# Building a binder for a single-stranded DNA-binding protein

Our target is the single-stranded DNA-binding protein from Ruminococcus, possibly shown here as just one domain of it.

Target sequence: MLNKFLVAGRMTADPEIKTVGDNRLCKFTIACERPKRKGEEKTETDFFTCTAWNRNADVVVDWFGKGDIITLVGAVHINQYEKNGEKRNSTEVKVEEIHFSGGKKNNNTNAGSDEEPLF

Our binder is a 64-residue miniprotein, and this starting design is the first incumbent.

Starting design: GSRTRLLRVVFDRENTSDAMLARMRRYLKRLVRRDYGLSEDEGVDVIPEYGDDTITLDAYRYDQ

The predicted pose of the binder on its target:
């Protein structure tokens, strides 16, 4: 069955990676501003919780930080869990592909290393 | 020979330098080799595919 979700947004924090069994997991959130409606002072922002496993987790952690734009192709997974005796749903984007949507190209990529440019 | 695609990353063609692609290709090879405990002699390749607006890097492990 088709389950595809395409989204671009900004990393809300530096990503962290952890080991889960024999696998690596990176859980991160991206902020996606909606188009500003006419006459409004601020935009609405959608926040998507994303999960990347293994090599995809490594790419996120090694190449993206807080404020960076990341573009994702993934699938929406709805996980059921229990909190305080109540069943609840957690909606997550499982990362399948990572797209580099463009770099920070304003000559301030001096991180004091040979890792520039990231793009 | 058979091969298994292990990872895909995609770049915007217009804003991606050859140096950036080379750096990412080296990184992806290193990443796959680490995961599988492979030497530099063992069958890992990162294959670029050039589209109209994108460059796709696919990392493969070869069985032979």

Nobody has tested any of this at the bench: the structures are computed, and so is every effect on binding I describe.

## Variant 1: methionine 20 to phenylalanine, aspartate 35 to glutamate

In the variant with methionine 20 to phenylalanine and aspartate 35 to glutamate, the binder's predicted hold on the target is weaker, so the incumbent stays. Both positions sit on the binder's first helix. Met20 packs on the target's Trp63, and Phe20 still does. Asp35 forms salt bridges with the target's Arg24 and Arg55, and Glu35 keeps both. The binder's Tyr36 even gains a hydrogen bond to Arg55. What disappears is a neighbor's contact: the binder's Arg34 no longer pairs with the target's Asp58. That lost charge pair may be the cost, though we can't say which change is behind it.

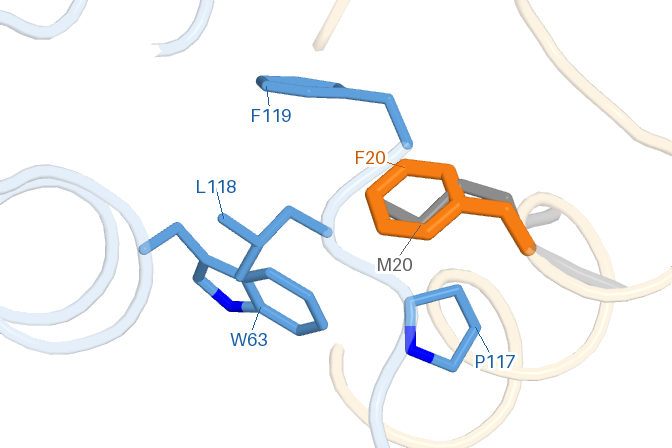
Close-up of methionine 20 to phenylalanine, with the old side chain in gray, the new one in orange, and the target's Trp63, Pro117, Leu118 and Phe119 in blue. Dashes in these pictures mark polar contacts in a single prediction; the text goes by what most predictions agree on, which may be fewer bonds.

## Variant 2: arginine 8 to leucine, methionine 20 to isoleucine

Quick pass on arginine 8 to leucine with methionine 20 to isoleucine: the model says this hurts binding, and badly. The incumbent stays. Arg8, on the binder's first strand, lies against the target's Glu97 and forms a salt bridge with it. Met20 is the helix residue resting on Trp63. For the variant, the model can't settle on a bound arrangement, so there are no new contacts to read. Leucine carries no charge to offer Glu97, which is a plausible part of the loss, but the two changes came together.

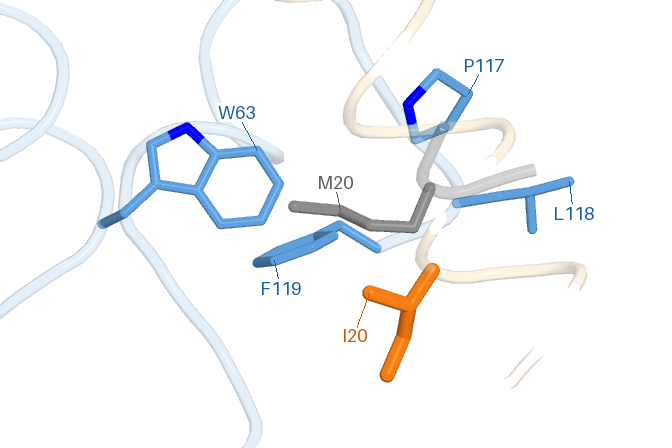
Close-up of methionine 20 to isoleucine, with the target's Trp63, Pro117, Leu118 and Phe119.

## Variant 3: aspartate 12 to tyrosine

Engineered into the incumbent, the aspartate 12 to tyrosine change is predicted to tighten binding to the target. It is carried forward as the new incumbent. Position 12 is at the end of the binder's first strand, where Asp12 pairs backbone to backbone with the target's Phe100. In this model that pairing is no longer seen, but Tyr12 hydrogen-bonds to the target's His99 and packs on His99 and Ser101. Nearby, the binder's Asn15 picks up a hydrogen bond to the backbone of Ser101. The likely reason for the gain is that a large aromatic side chain with a polar hydroxyl finds more to touch here than a short, charged one.

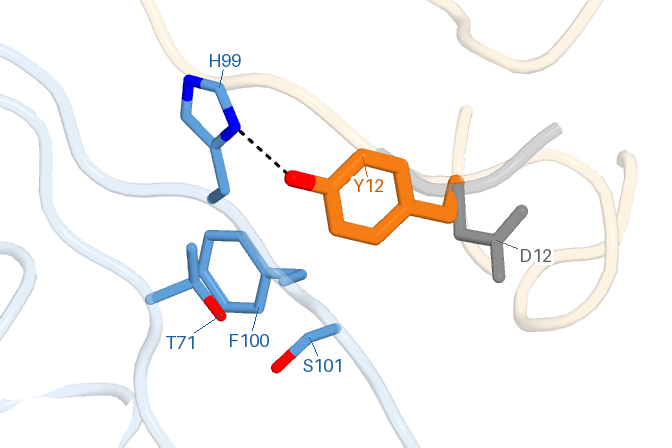
Close-up of aspartate 12 to tyrosine, with the target's Thr71, His99, Phe100 and Ser101.

## Variant 4: arginine 30 to threonine, aspartate 35 to asparagine

In the variant with arginine 30 to threonine and aspartate 35 to asparagine, the binder's hold on the target is weaker, by the model's estimate. The incumbent keeps its place. Arg30, on the helix, only grazes the target's Phe119, and Thr30 makes no lasting contact. Asn35 hydrogen-bonds to the target's Arg24 and packs on Arg55, but both of Asp35's salt bridges are gone. So is the one between the binder's Arg34 and the target's Asp58. Asparagine has no charge to set against two arginines, which probably matters, although threonine 30 can't be ruled out as a contributor.

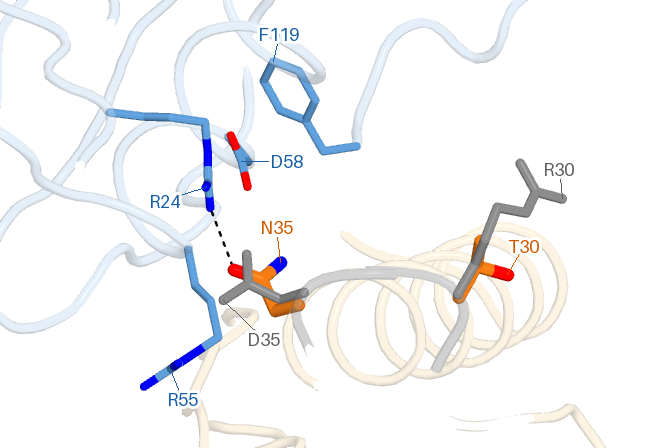
Close-up of arginine 30 to threonine and aspartate 35 to asparagine, with the target's Arg24, Arg55, Asp58 and Phe119.

## Variant 5: leucine 7 to glutamate, leucine 31 to histidine

Quick pass on leucine 7 to glutamate with leucine 31 to histidine: it looks very harmful to binding in the prediction, and we keep the incumbent. Leu7, on the strand, packs on the target's Arg55 and Asn56. Leu31, on the helix, packs on Arg55 and Asp58, so the two leucines share Arg55. With both replaced, no trustworthy bound model comes out, and the new contacts are unknown. My inference is that these spots want a greasy side chain rather than a polar one, but the pair doesn't tell us which loss weighs more.

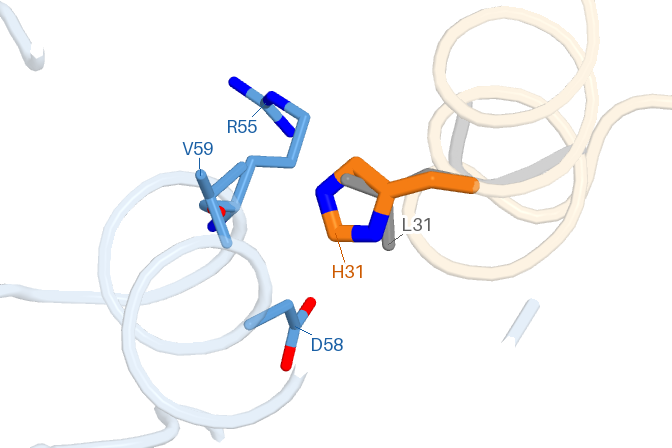
Close-up of leucine 31 to histidine, the variant laid onto the earlier design's pose, with the target's Arg55, Asp58 and Val59.

## Variant 6: tyrosine 12 to leucine, arginine 34 to alanine

Engineered into the incumbent, tyrosine 12 to leucine and arginine 34 to alanine together are predicted to loosen binding to the target. The incumbent stands. Leu12 still packs on the target's Ser101, but the hydrogen bond to His99 and the packing there are lost. Ala34 touches nothing steadily, whereas Arg34 forms a salt bridge with the target's Asp58. The whole binder also shifts in its modelled pose. Leucine can't hydrogen-bond through its side chain and alanine can't pair charges, so either loss could contribute.

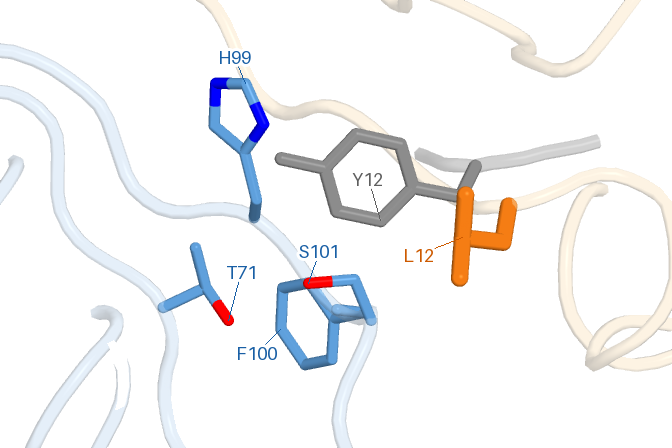
Close-up of tyrosine 12 to leucine, with the target's Thr71, His99, Phe100 and Ser101.

## Variant 7: asparagine 15 to lysine, arginine 30 to tyrosine

In the variant with asparagine 15 to lysine and arginine 30 to tyrosine, the binder's hold on the target is stronger, again as a prediction. Both changes carry forward in the new incumbent. Position 15 is in the loop after the strand. Lys15 still packs on the target's Ser101 and Gly102, but Asn15's hydrogen bond to the Ser101 backbone is gone. Tyr30 makes no steady contact in this model. The one gain is elsewhere, where the binder's Tyr27 now packs on the target's Val59. These contacts don't really explain the improvement, and neither change can claim it alone.

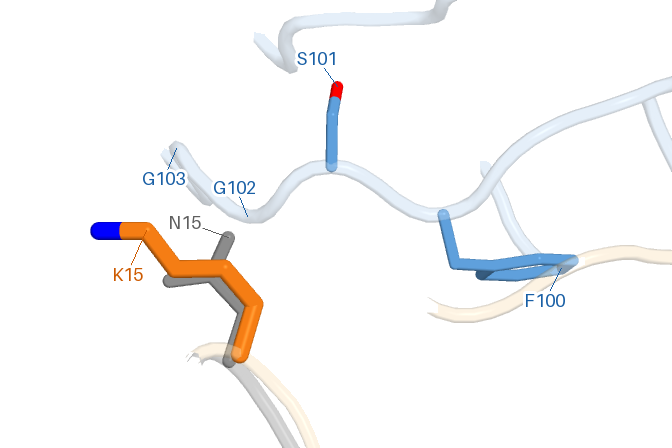
Close-up of asparagine 15 to lysine, with the target's Phe100, Ser101, Gly102 and Gly103.

## Variant 8: arginine 25 to isoleucine

Quick pass on arginine 25 to isoleucine: it seems binding-neutral in the prediction, and the incumbent is kept. Arg25 is on the helix but has no steady contact with the target, and neither does Ile25. Swapping a charged side chain for a greasy one probably matters little to binding where the target is out of reach.

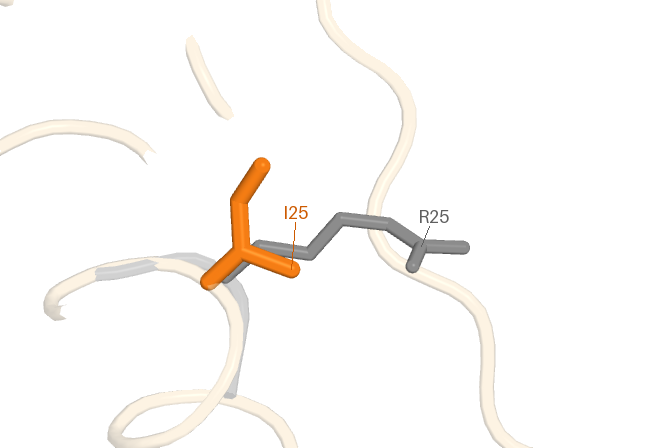
Close-up of arginine 25 to isoleucine, where no target residue is close enough to be drawn.

## Variant 9: methionine 20 to tyrosine, tyrosine 27 to glutamine

Engineered into the incumbent, methionine 20 to tyrosine with tyrosine 27 to glutamine is predicted to loosen binding drastically. The incumbent remains. Tyr27 is a busy helix residue: it hydrogen-bonds to the target's Asp62 and to the backbone of Asp58, and it packs on Val59, Asp62 and Trp63. Met20 adds its own packing on Trp63. The variant gives no reliable bound model, so we can't see what replaces these contacts. Glutamine is polar but has no aromatic ring, and losing that ring is a reasonable suspect, though not an isolated one.

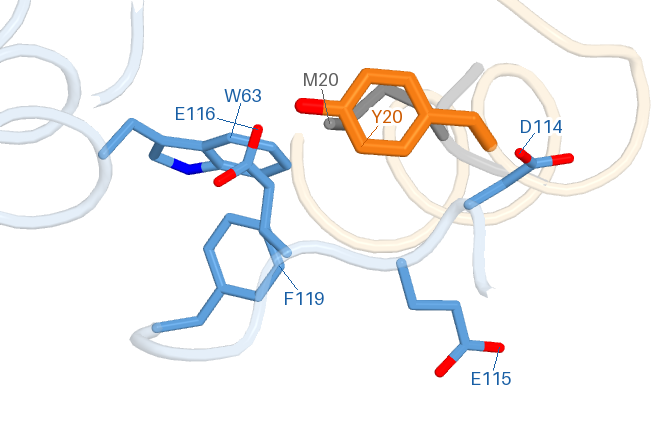
Close-up of methionine 20 to tyrosine, the variant laid onto the earlier design's pose, with the target's Trp63, Asp114, Glu115, Glu116 and Phe119.

## Variant 10: methionine 20 to arginine

In the methionine 20 to arginine variant, the binder's predicted hold on the target is essentially unchanged, and the incumbent stays. Here position 20 is changed on its own. Met20 packs on the target's Trp63, while Arg20 has only light contact with Trp63, Phe100 and Gly102. The inference is that Met20's packing adds little by itself in the model.

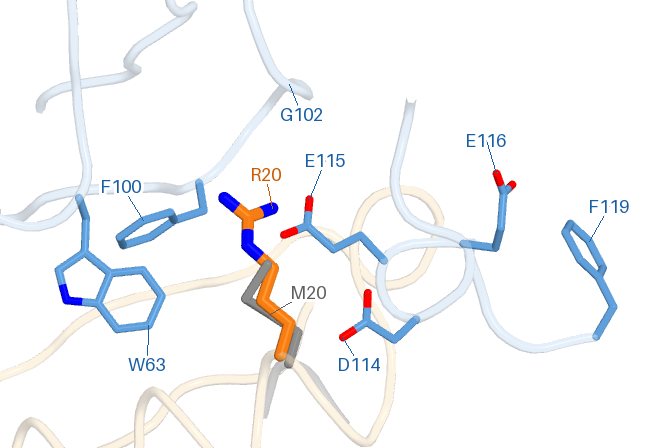
Close-up of methionine 20 to arginine, with the target's Trp63, Phe100, Gly102, Asp114, Glu115, Glu116 and Phe119.

## Variant 11: methionine 24 to phenylalanine, leucine 31 to tyrosine

Quick pass on methionine 24 to phenylalanine with leucine 31 to tyrosine: it seems to hurt binding severely, according to the model. We stay with the incumbent. Met24 packs on the target's Trp63 and Phe100, and Leu31 packs on Arg55 and Asp58. Once more no dependable bound model emerges. Both replacements are bulky aromatics, so poor fit is a fair guess, with the blame unassigned between them.

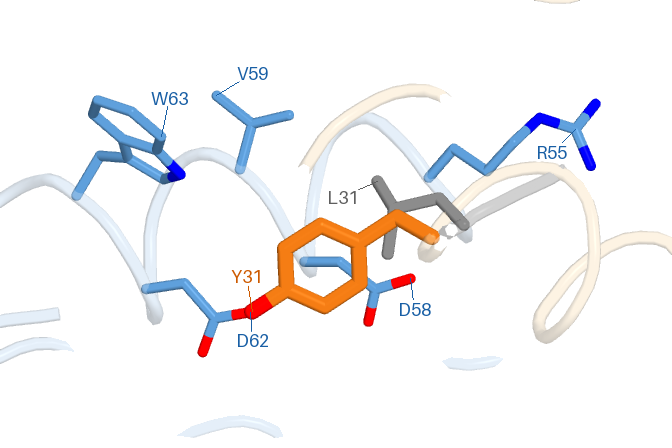
Close-up of leucine 31 to tyrosine, the variant laid onto the earlier design's pose, with the target's Arg55, Asp58, Val59, Asp62 and Trp63.

## Variant 12: leucine 6 to serine

Engineered into the incumbent, the leucine 6 to serine change is predicted to preserve binding to the target, at about the same level. The incumbent is retained. Residue 6, on the strand, hydrogen-bonds to the target's Arg55 through its own backbone, and Ser6 does the same. Since the side chain isn't making that contact, it makes sense that its identity counts for little.

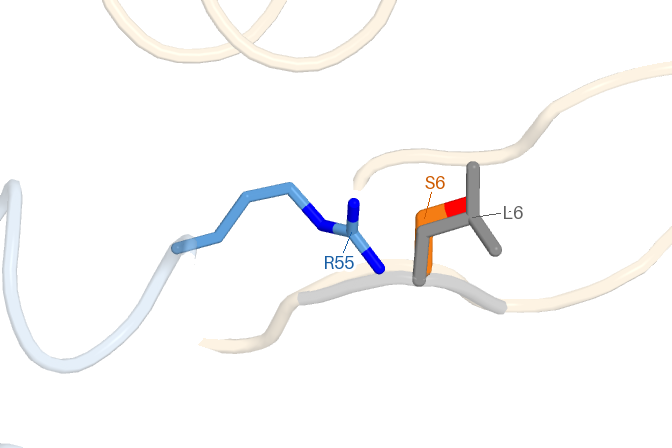
Close-up of leucine 6 to serine, with the target's Arg55.

## Variant 13: tyrosine 12 to aspartate, methionine 20 to glutamate

In the variant with tyrosine 12 to aspartate and methionine 20 to glutamate, the binder's hold on the target is weaker, as predicted, and the incumbent stays. Tyr12 hydrogen-bonds to the target's His99, packs on His99 and Ser101, and pairs backbone to backbone with Phe100. Asp12 has only a faint contact with Phe100. Glu20 leaves Trp63 and hovers near the target's Gly103 and Lys104. The pose shifts, and the binder's Lys15 loses its packing on Ser101 and Gly102. Giving up the aromatic residue at 12 is a likely part of the cost, but glutamate 20 may share it.

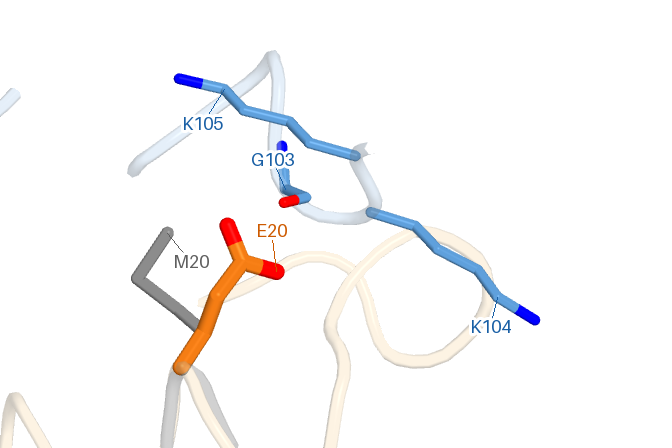
Close-up of methionine 20 to glutamate, the old binder laid onto the new pose, with the target's Gly103, Lys104 and Lys105.

## Variant 14: lysine 15 to tyrosine

Quick pass on lysine 15 to tyrosine: it seems binding-neutral, as far as the model can tell, and the incumbent is kept. Tyr15 packs on the target's Ser101 and Gly102 just as Lys15 does. The binder's Tyr30 also comes to pack on Phe119, with no predicted benefit overall. Either long side chain seems able to cover this patch.

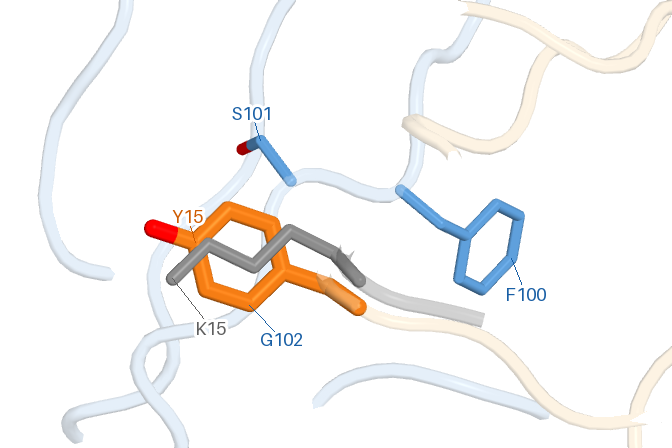
Close-up of lysine 15 to tyrosine, with the target's Phe100, Ser101 and Gly102.

## Variant 15: leucine 7 to isoleucine

Engineered into the incumbent, the leucine 7 to isoleucine change is predicted to tighten binding to the target, and it becomes part of the new incumbent. Ile7 keeps its packing on the target's Arg55 but loses Asn56. Over on the helix, the binder's Arg26 begins to pack on Phe119. The side chain stays greasy and equal in size, so the contacts give only a thin explanation for the gain.

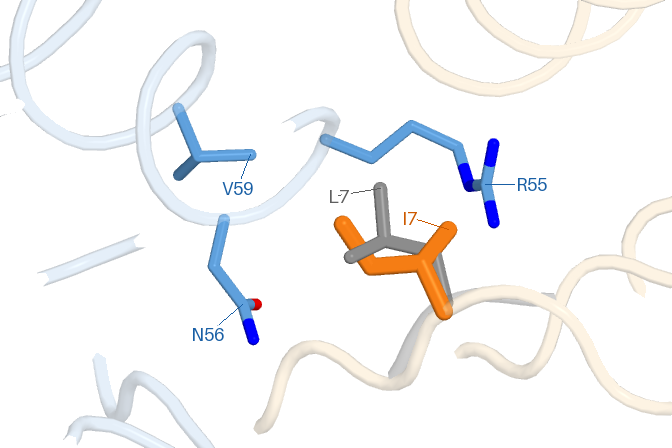
Close-up of leucine 7 to isoleucine, with the target's Arg55, Asn56 and Val59.

## Variant 16: methionine 24 to leucine

In the methionine 24 to leucine variant, the binder's hold on the target is much weaker in the prediction, and the incumbent stays. Leu24 still packs on the target's Trp63 and Phe100, and the binder's Met20 even gains packing on Phe100. Arg26 loses its packing on Phe119. Nothing in those contacts accounts for so large a drop.

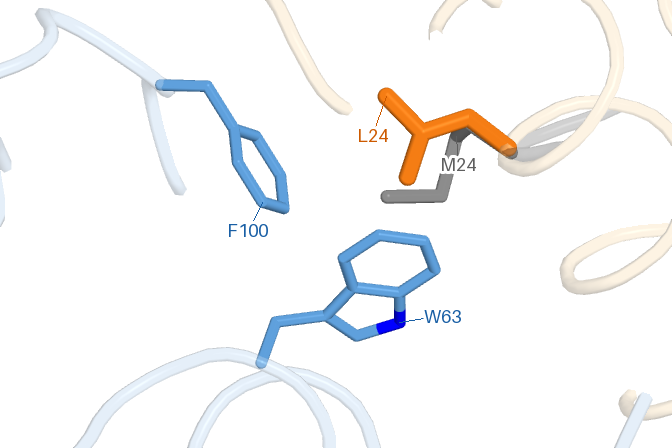
Close-up of methionine 24 to leucine, with the target's Trp63 and Phe100.

## The best design

The best design overall is the incumbent from variant 15, carrying tyrosine 12, lysine 15, tyrosine 30 and isoleucine 7. It is predicted to bind far better than the start.

Final design: GSRTRLIRVVFYREKTSDAMLARMRRYLKYLVRRDYGLSEDEGVDVIPEYGDDTITLDAYRYDQ

In its computed complex, the binder's Arg26, Tyr27 and Tyr30 all pack on the target's Phe119, a residue the starting design leaves alone.

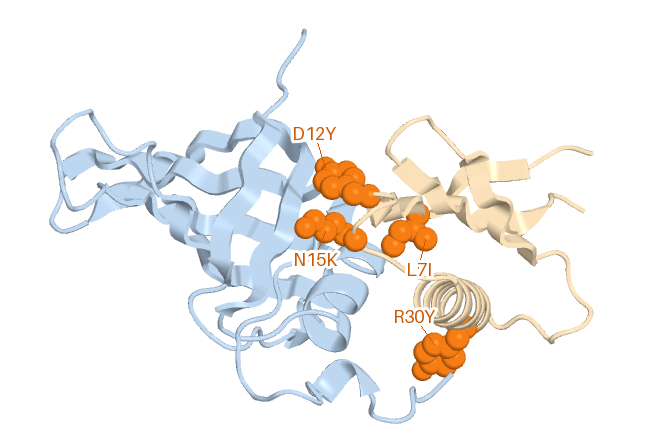
The whole final complex, with the target in pale blue, the binder in pale orange, and the side chains that differ from the start as orange spheres.

## What this target wants from a binder

The predictions favor a strand and a helix working together. On the strand, position 12 wants tyrosine, beside the target's His99 and Ser101: it beat aspartate on its own, and the variants that removed it fared worse, though always with a second change. Position 7 favors isoleucine over leucine, against Arg55. Keep arginine at 8 to face Glu97, with some doubt, since its loss was only tried alongside another change. Position 6 works through its backbone and tolerates serine.

On the helix, keep methionine at 24, where even leucine alone is predicted to be very costly. Leucine at 31 and tyrosine at 27 look just as worth keeping, but they were only tested in pairs. The same doubt applies to the charges: arginine at 34 to meet Asp58, and aspartate at 35 to meet Arg24 and Arg55. Position 20 accepts arginine, while its other replacements came with partners and can't be judged alone. In the loop, lysine and tyrosine serve equally well at 15.

What to avoid, then, is stripping charge from the salt-bridging positions, putting polar groups where leucine or isoleucine packs, and assuming that a similar side chain is a safe swap. Methionine 24 to leucine keeps its main contacts and is still predicted to fail badly, so a tidy contact list is no guarantee.